An arginine on a loop just beyond one of its helices marked the binding site on the target, a bacterial PPOX class F420-dependent enzyme.

Target sequence: MGTNQRNLVRMSAAEVEAYLAVHRAATMATLCPDGLIHQVAMYFAWFDGAVHMLSKAKAQKVANLRRDSRCSIHVESGERYEELAGVNLAGRAELFDDEEMLWRIGKKMNERQQGTAWHESRRAGVAAALRNRVGICVRPERIVSWDHSKLPQRSDPAG

Starting minibinder, 94 residues: GLTRKEIAEAAQELVDEPSLPEWEFDIMEGLVDFVEDLAKKDPKAKELAKMFKAILKAMAKNPDMSGKEAIEKYAEKNGMTIDEVLEEVKKLLS

This is the structural model for those sequences.
Amino acid sequence: MGTNQRNLVRMSAAEVEAYLAVHRAATMATLCPDGLIHQVAMYFAWFDGAVHMLSKAKAQKVANLRRDSRCSIHVESGERYEELAGVNLAGRAELFDDEEMLWRIGKKMNERQQGTAWHESRRAGVAAALRNRVGICVRPERIVSWDHSKLPQRSDPAG
Amino acid sequence: GLTRKEIAEAAQELVDEPSLPEWEFDIMEGLVDFVEDLAKKDPKAKELAKMFKAILKAMAKNPDMSGKEAIEKYAEKNGMTIDEVLEEVKKLLS
Repeated sequence: MGTNQRNLVRMSAAEVEAYLAVHRAATMATLCPDGLIHQVAMYFAWFDGAVHMLSKAKAQKVANLRRDSRCSIHVESGERYEELAGVNLAGRAELFDDEEMLWRIGKKMNERQQGTAWHESRRAGVAAALRNRVGICVRPERIVSWDHSKLPQRSDPAG
Repeated sequence: GLTRKEIAEAAQELVDEPSLPEWEFDIMEGLVDFVEDLAKKDPKAKELAKMFKAILKAMAKNPDMSGKEAIEKYAEKNGMTIDEVLEEVKKLLS
């Protein structure tokens, strides 16, 4: 099995972690009862080796996951071919309403939204945002990644 | 759960500490839910629920609208300043 371009652009585990730590939006895919794919943009926090999300308990994605926990999560960036980067992961979602874990997710998401470390002045807002929410945790069972900045540099585009 | 003081603080936070509109929408939606629970036994909370629902509706119609902008829109429609709206929130929660 020889080396190909996909191998050249693959992120290491540490690089995947660093990539997910600086991004806050993903597309989540879940399975509808009729077998069609439901997709939705979600904010997330990456910690403890898993993607964590908050959702309204009555949302379609939650209903889908209660029936069939399989899902895919896709994060990407870049516009030019040389700048394309992303991580796709597939796994099974765990749903929970444990208050301690919901607060941990809420604080992490707040930090991602603010771009700053947690501050107690944000507590009331996070408590409001957690109302009637369930937590979603997806541990990757399969990860695909790419970082085109790892490709060999080419000469001046005009040439 | 939120206390009455914390509900007022969260409304103040929407004005003072901007965040992404979708996160602020989640905050406002939660505030509506808490105030509706209060309104089951408190007529002033019923009035506050009407206020928060109007603000939430504006945010729902305009996904890029900040919580502050939605509160400003409510204030303008009702002949109030933002500060007057925030004081009314505190009054209705007292």

That arginine, Arg131, faced Asp33, Phe34 and Asp37 in the binder's second helix. The same helix ran along the target's Gly125, Ala128 and Ala129, while the binder's first helix and the following loop reached the target's Arg122, Gln113 and Gln114. All structures and binding changes here came from a computational model that assessed predicted interfaces, and none was measured. Each design was made from, and compared with, the best one so far, called the template.

## Design 1: D33T+F34L

Introduced into the template, D33T+F34L produced a predicted loss in binding. In the binder's second helix, Asp33 had rested against the target's Arg131 and hydrogen-bonded to Asn132, whereas threonine only grazed them. Leu34 kept the phenylalanine's contact with Arg131 and added Ala128. Losing an acidic hydrogen-bond acceptor may have been costly, but the swaps were not separated.

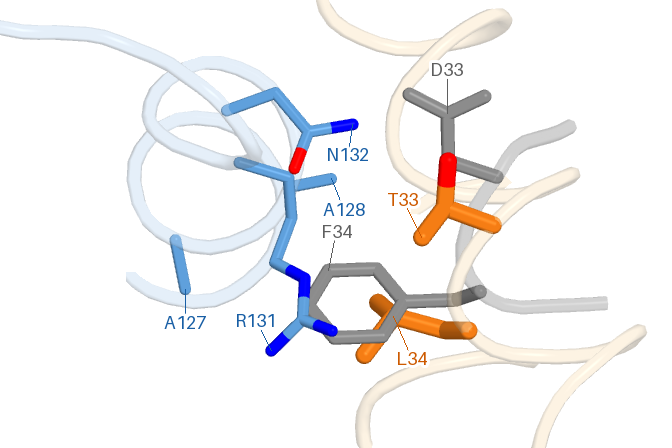
D33T+F34L near the target's Arg131 and Asn132, with old side chains gray, new ones orange and target residues blue. Dashes in these pictures mark polar contacts in a single prediction; some don't hold up in repeat predictions, and the text doesn't count them.

## Design 2: L20M

The binder with L20M matched the template in predicted binding. Leu20, in the binder's loop, had touched the target's Arg24, Tyr43 and Gln113. The more flexible methionine lost Tyr43, while the binder's Glu17 gained a hydrogen bond to the target's Ser121. The starting design remained the template.

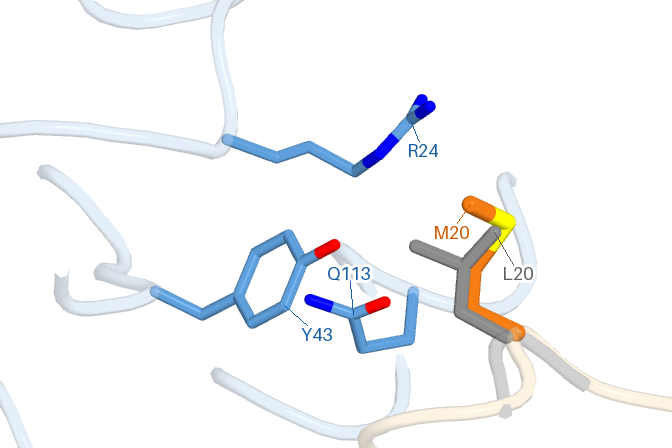
L20M beside the target's Arg24, Tyr43 and Gln113.

## Design 3: E9K+F34W

Predicted binding after E9K+F34W was about the same. Position 9, in the binder's first helix, only skimmed the target, at Ala124 before the charge reversal and at Ser121 afterward. Trp34 leaned on the target's Arg131 as phenylalanine had, so the larger ring found no new partner.

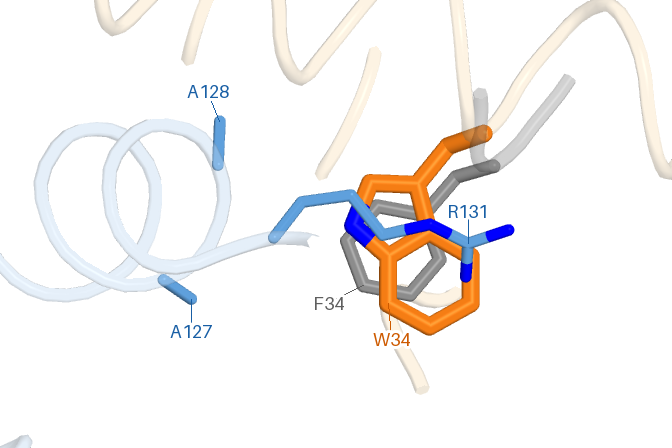
F34W with the target's Ala127, Ala128 and Arg131.

## Design 4: S19E

Set against the template, S19E performed far worse in the prediction. Ser19, in the binder's loop, had hydrogen-bonded to the target's Gln114. Glutamate kept that bond and added a salt bridge to Arg122, so the contacts did not explain the loss. One possibility was repulsion from the binder's Glu13 and Glu17, which already paired with that arginine.

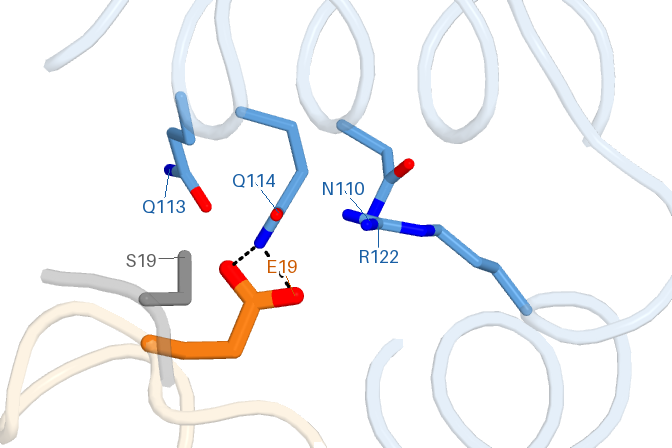
S19E among the target's Gln113, Gln114 and Arg122.

## Design 5: E17M+E22A

In the template, E17M+E22A produced no net change in predicted binding. Glu17 in the binder's loop had held the target's Arg122 through a salt bridge and a backbone hydrogen bond, whereas methionine merely brushed Gln114. The binder's Glu13 also let go of Arg122. Ala22 preserved the glutamate's contact with the target's Tyr43. Either the Arg122 pairings mattered little or other changes offset their loss.

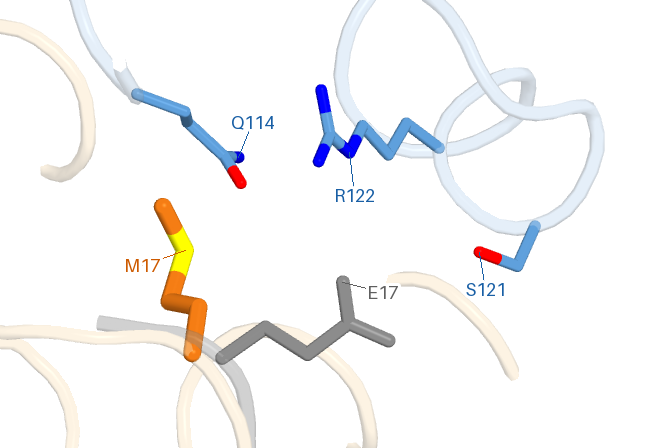
E17M near the target's Gln114, Ser121 and Arg122.

## Design 6: F34E

The binder with F34E was predicted to outbind the template. Glutamate retained the phenylalanine's contact with the target's Arg131 and added a salt bridge. Its methylene groups could lie along the arginine while its carboxylate met the positive charge, which probably suited this site better than a ring. This design became the template.

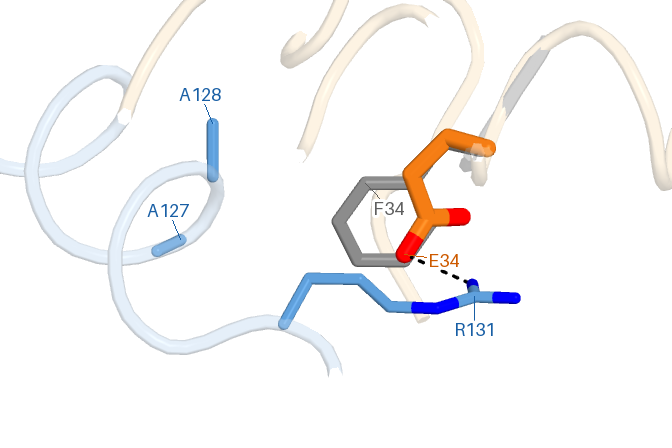
F34E with the target's Ala127, Ala128 and Arg131.

## Design 7: D26Y+E34F

Computed binding after D26Y+E34F was essentially unchanged. Tyr26, in the binder's second helix, stayed against the target's Ala129 and replaced the aspartate's salt bridge to Arg133 with packing. Phe34 gave up the salt bridge to Arg131. Since that reversal undid an earlier gain, the tie suggested that tyrosine had compensated, although it was not tested alone.

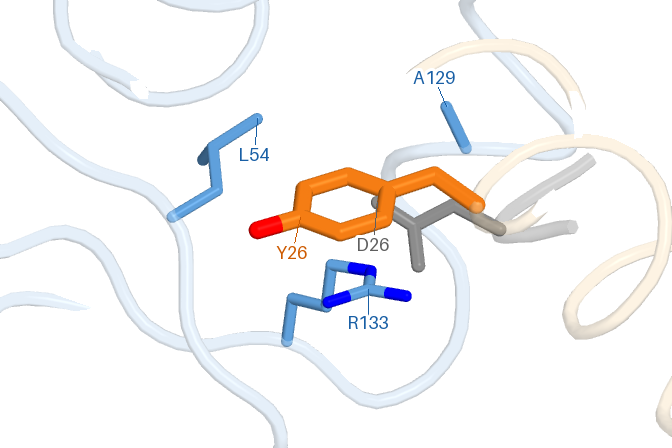
D26Y beside the target's Leu54, Ala129 and Arg133.

## Design 8: L20Q+D37L

L20Q+D37L stood level with the template in the prediction. The binder's Gln20 lost the leucine's contact with the target's Tyr43, kept Arg24 and Gln113, and used its amide to hydrogen-bond to Arg24. Leu37 had only slight contact with the target's Arg131, where aspartate had formed a salt bridge. Both swaps may have been minor, or they may have cancelled.

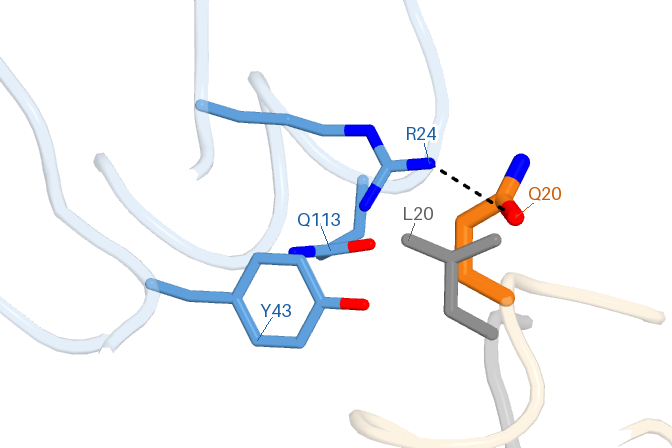
L20Q beside the target's Arg24, Tyr43 and Gln113.

## Design 9: E29W+G30I

Introducing E29W+G30I produced a large predicted loss in binding. In the binder's second helix, Glu29 had formed a salt bridge with the target's Arg133, and Gly30 had lain lightly against Ala128 and Arg131. The variant could not be placed reliably on the target, so its contacts were unknown. Added bulk may have prevented the helix from seating, but neither swap could be singled out.

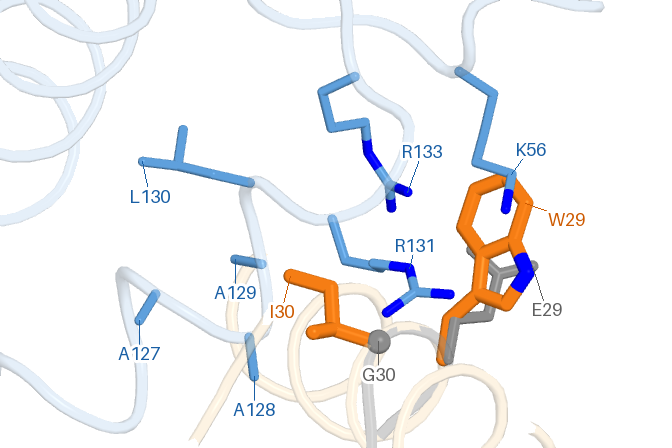
E29W+G30I overlaid on the template's pose, near the target's Lys56, Ala128, Arg131 and Arg133.

## Design 10: E9K+G30M

The binder with E9K+G30M fell far below the template in predicted binding. Again, no dependable arrangement of the complex emerged. E9K had been tolerated alongside F34W, so suspicion fell on the binder's Met30, which put a long side chain where glycine had approached the target's Ala128 and Arg131.

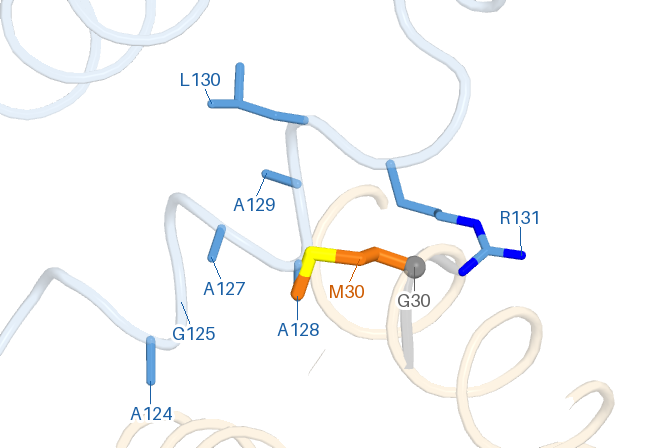
G30M overlaid on the template's pose, near the target's Ala128, Ala129 and Arg131.

## Design 11: L20S+E22G

Predicted binding after L20S+E22G was stronger. The binder's Ser20 exchanged the leucine's packing against the target's Arg24, Tyr43 and Gln113 for a hydrogen bond to Gln113, and Gly22 largely withdrew from Tyr43. The binder's Ser19 now nestled against the target's Gln113 and Gln114, though it lost its hydrogen bond, and the grip on Arg122 loosened. Smaller residues may have let the loop settle better, but the contacts gave no clear explanation. Both swaps entered the template.

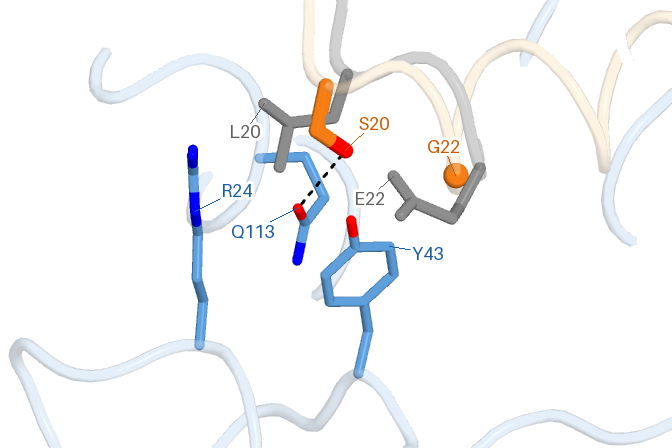
L20S+E22G near the target's Arg24, Tyr43 and Gln113.

## Design 12: L2M+D26M

Compared with the template, L2M+D26M performed better in the prediction. Met2, near the binder's amino terminus, touched the target's Ala127 and Ala128 as leucine had. Met26 gave up the aspartate's Ala129 contact and Arg133 salt bridge, instead reaching the target's Leu54 and lying along Arg133. The binder's loop also formed backbone hydrogen bonds to Arg122 and regained its bond to Gln114. New hydrophobic contact at position 26 was a plausible but unisolated cause, and both swaps were carried forward.

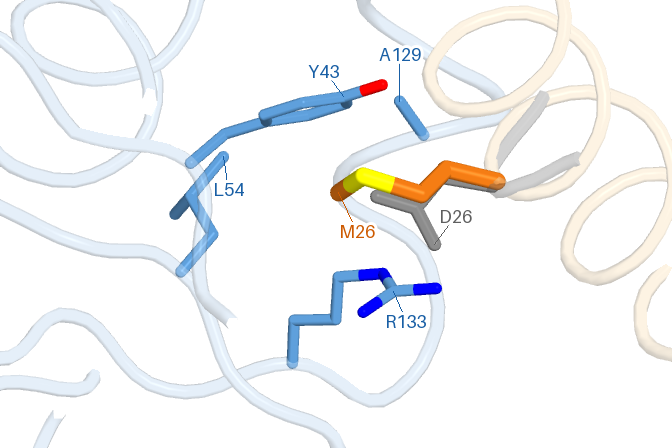
D26M among the target's Tyr43, Leu54, Ala129 and Arg133.

## Design 13: D37G

Placed in the template, D37G produced no net change in predicted binding. Glycine removed the salt bridge to the target's Arg131 and made no lasting contact, while the binder's Ser20 and Gly22 gained hydrogen bonds to the target's Tyr43. The bridge appeared dispensable, perhaps because the binder's Glu34 also paired with that arginine.

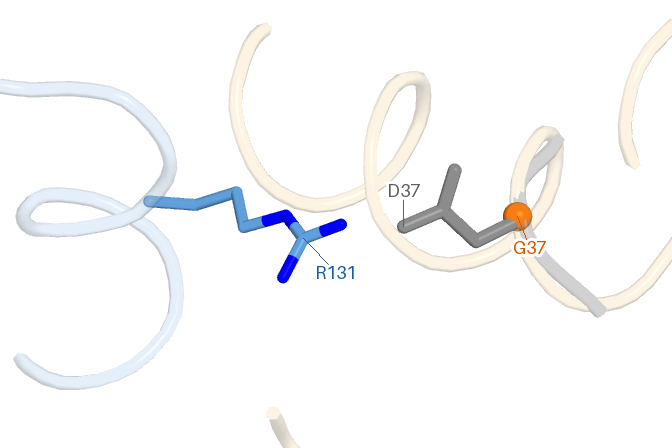
D37G beside the target's Arg131.

## Design 14: P18D+M26T

The binder with P18D+M26T was predicted to underperform the template. Pro18 in the binder's loop had made a backbone hydrogen bond to the target's Arg122, which aspartate only grazed. The short, branched Thr26 touched the target's Ala129 but no longer reached Leu54 or Arg133. Lost packing, a more flexible loop, or both could have been responsible.

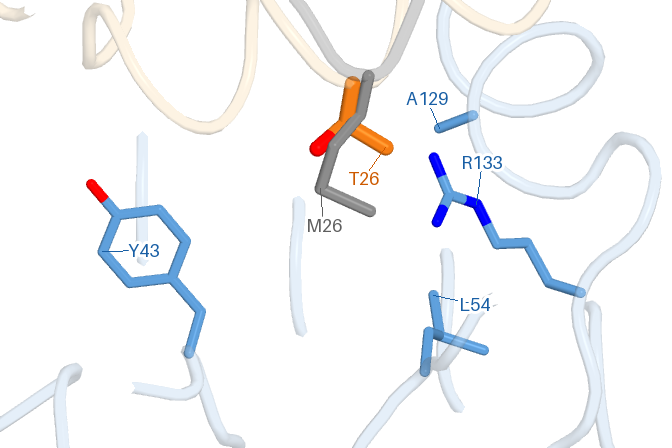
M26T among the target's Tyr43, Leu54, Ala129 and Arg133.

## Design 15: G30A

Modelled binding after G30A was far weaker. The added methyl group pressed against the target's Ala128 and Arg131, which glycine had only skirted. Despite some new polar contacts nearby, the binder's Met26, Leu31 and Asp33 lost interactions with the target's Arg133, Ala128 and Asn132, respectively. Even this small side chain seemed to displace the helix, consistent with the results for isoleucine and methionine.

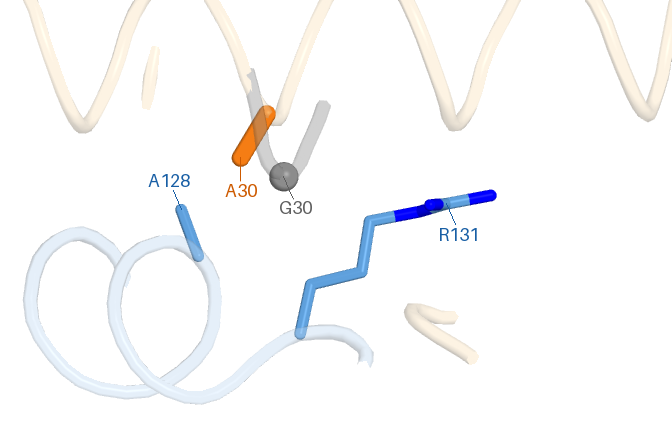
G30A beside the target's Ala128 and Arg131.

## Design 16: E13V+E34S

E13V+E34S was on a par with the template in predicted binding. In the binder's first helix, Glu13 had touched the target's Arg122 and hydrogen-bonded to the Gly125 backbone, whereas valine simply rested on Gly125. Ser34 replaced the salt bridge to the target's Arg131 with a hydrogen bond. A neutral polar group may have sufficed there, unless valine masked a loss.

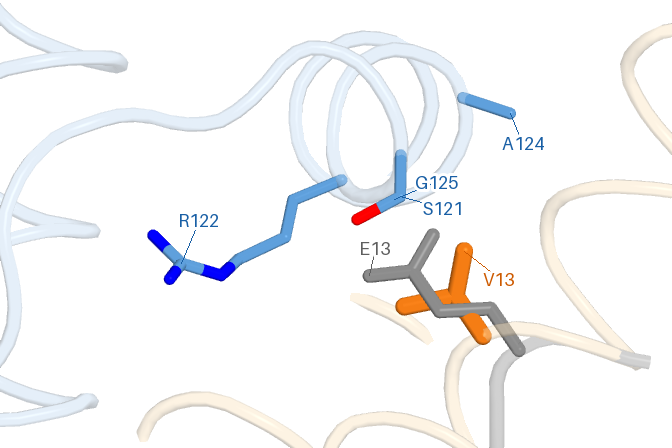
E13V near the target's Arg122, Ala124 and Gly125.

## Design 17: W23Y

Introduced into the template, W23Y left predicted binding about the same. Trp23, early in the binder's second helix, had lain against the target's Met109, Asn110, Gln113 and Ala129. The smaller tyrosine lost Met109 and Ala129 but reached Tyr43, and the loop's backbone bonds to Arg122 disappeared. Either aromatic ring seemed adequate, and the template kept tryptophan.

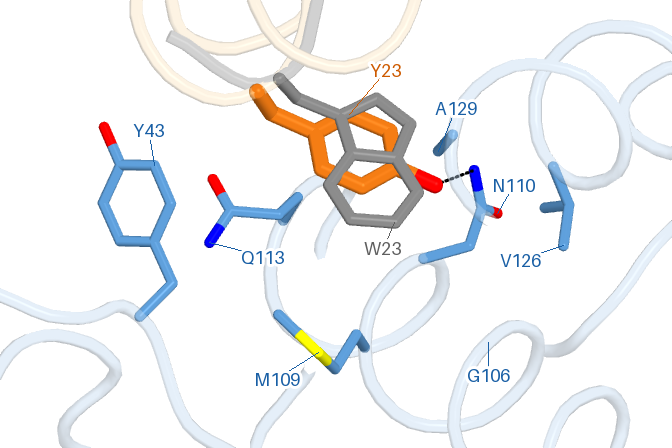
W23Y among the target's Tyr43, Met109, Asn110, Gln113 and Ala129.

## Design 18: W23Y+G30A

The binder with W23Y+G30A was predicted to underperform the template by a wide margin. Its Tyr23 retained only the target's Gln113, while Ala30 again bore on Ala128 and Arg131. Because W23Y alone had been neutral and G30A alone strongly unfavorable, the alanine most likely drove the loss.

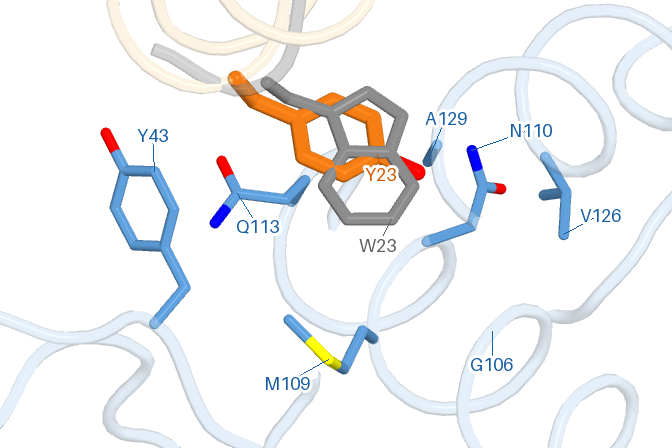
W23Y in the W23Y+G30A design, near the target's Tyr43, Met109, Asn110 and Gln113.

## Final design and preferences of the site

Design 12 was the best overall. It carried L2M+L20S+E22G+D26M+F34E, had a confidently modelled interface, and was predicted to bind far better than the start.

Final sequence: GMTRKEIAEAAQELVDEPSSPGWEFMIMEGLVDEVEDLAKKDPKAKELAKMFKAILKAMAKNPDMSGKEAIEKYAEKNGMTIDEVLEEVKKLLS

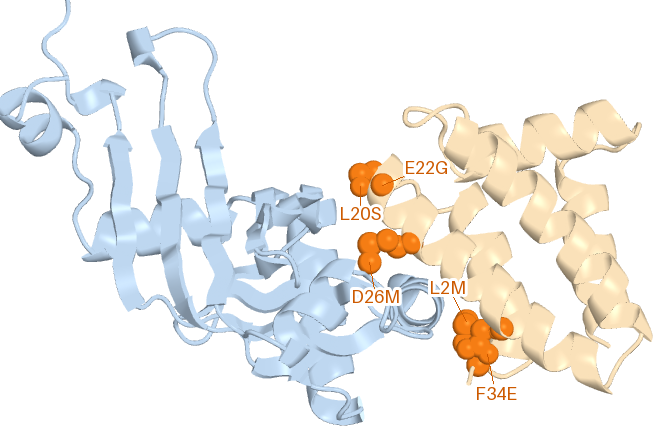
The final complex, with the target pale blue, the binder pale orange and side chains differing from the start as orange spheres.

Above all, the predictions favored glycine at binder position 30, where the second helix passed the target's Ala128 and Arg131. Around it, they favored an aromatic residue at 23 against Asn110 and Gln113, and glutamate over phenylalanine at 34 against Arg131, with serine possibly adequate. Less certainly, because the swaps came in pairs, they favored a long hydrophobic side chain at 26 toward Leu54 and Arg133, small residues at 20 and 22, and retention of Asp33 beside Asn132. The binder's Ile27 and Leu31 covered the target's Gly125 and Ala128 but were never varied.

Salt bridges were an unreliable guide on this arginine-rich surface: the one from binder position 37 could be removed without predicted cost, and a new one from position 19 accompanied a large predicted loss. The choices to avoid, according to the predictions, were glutamate in place of Ser19 and any added bulk at position 30, even a methyl group.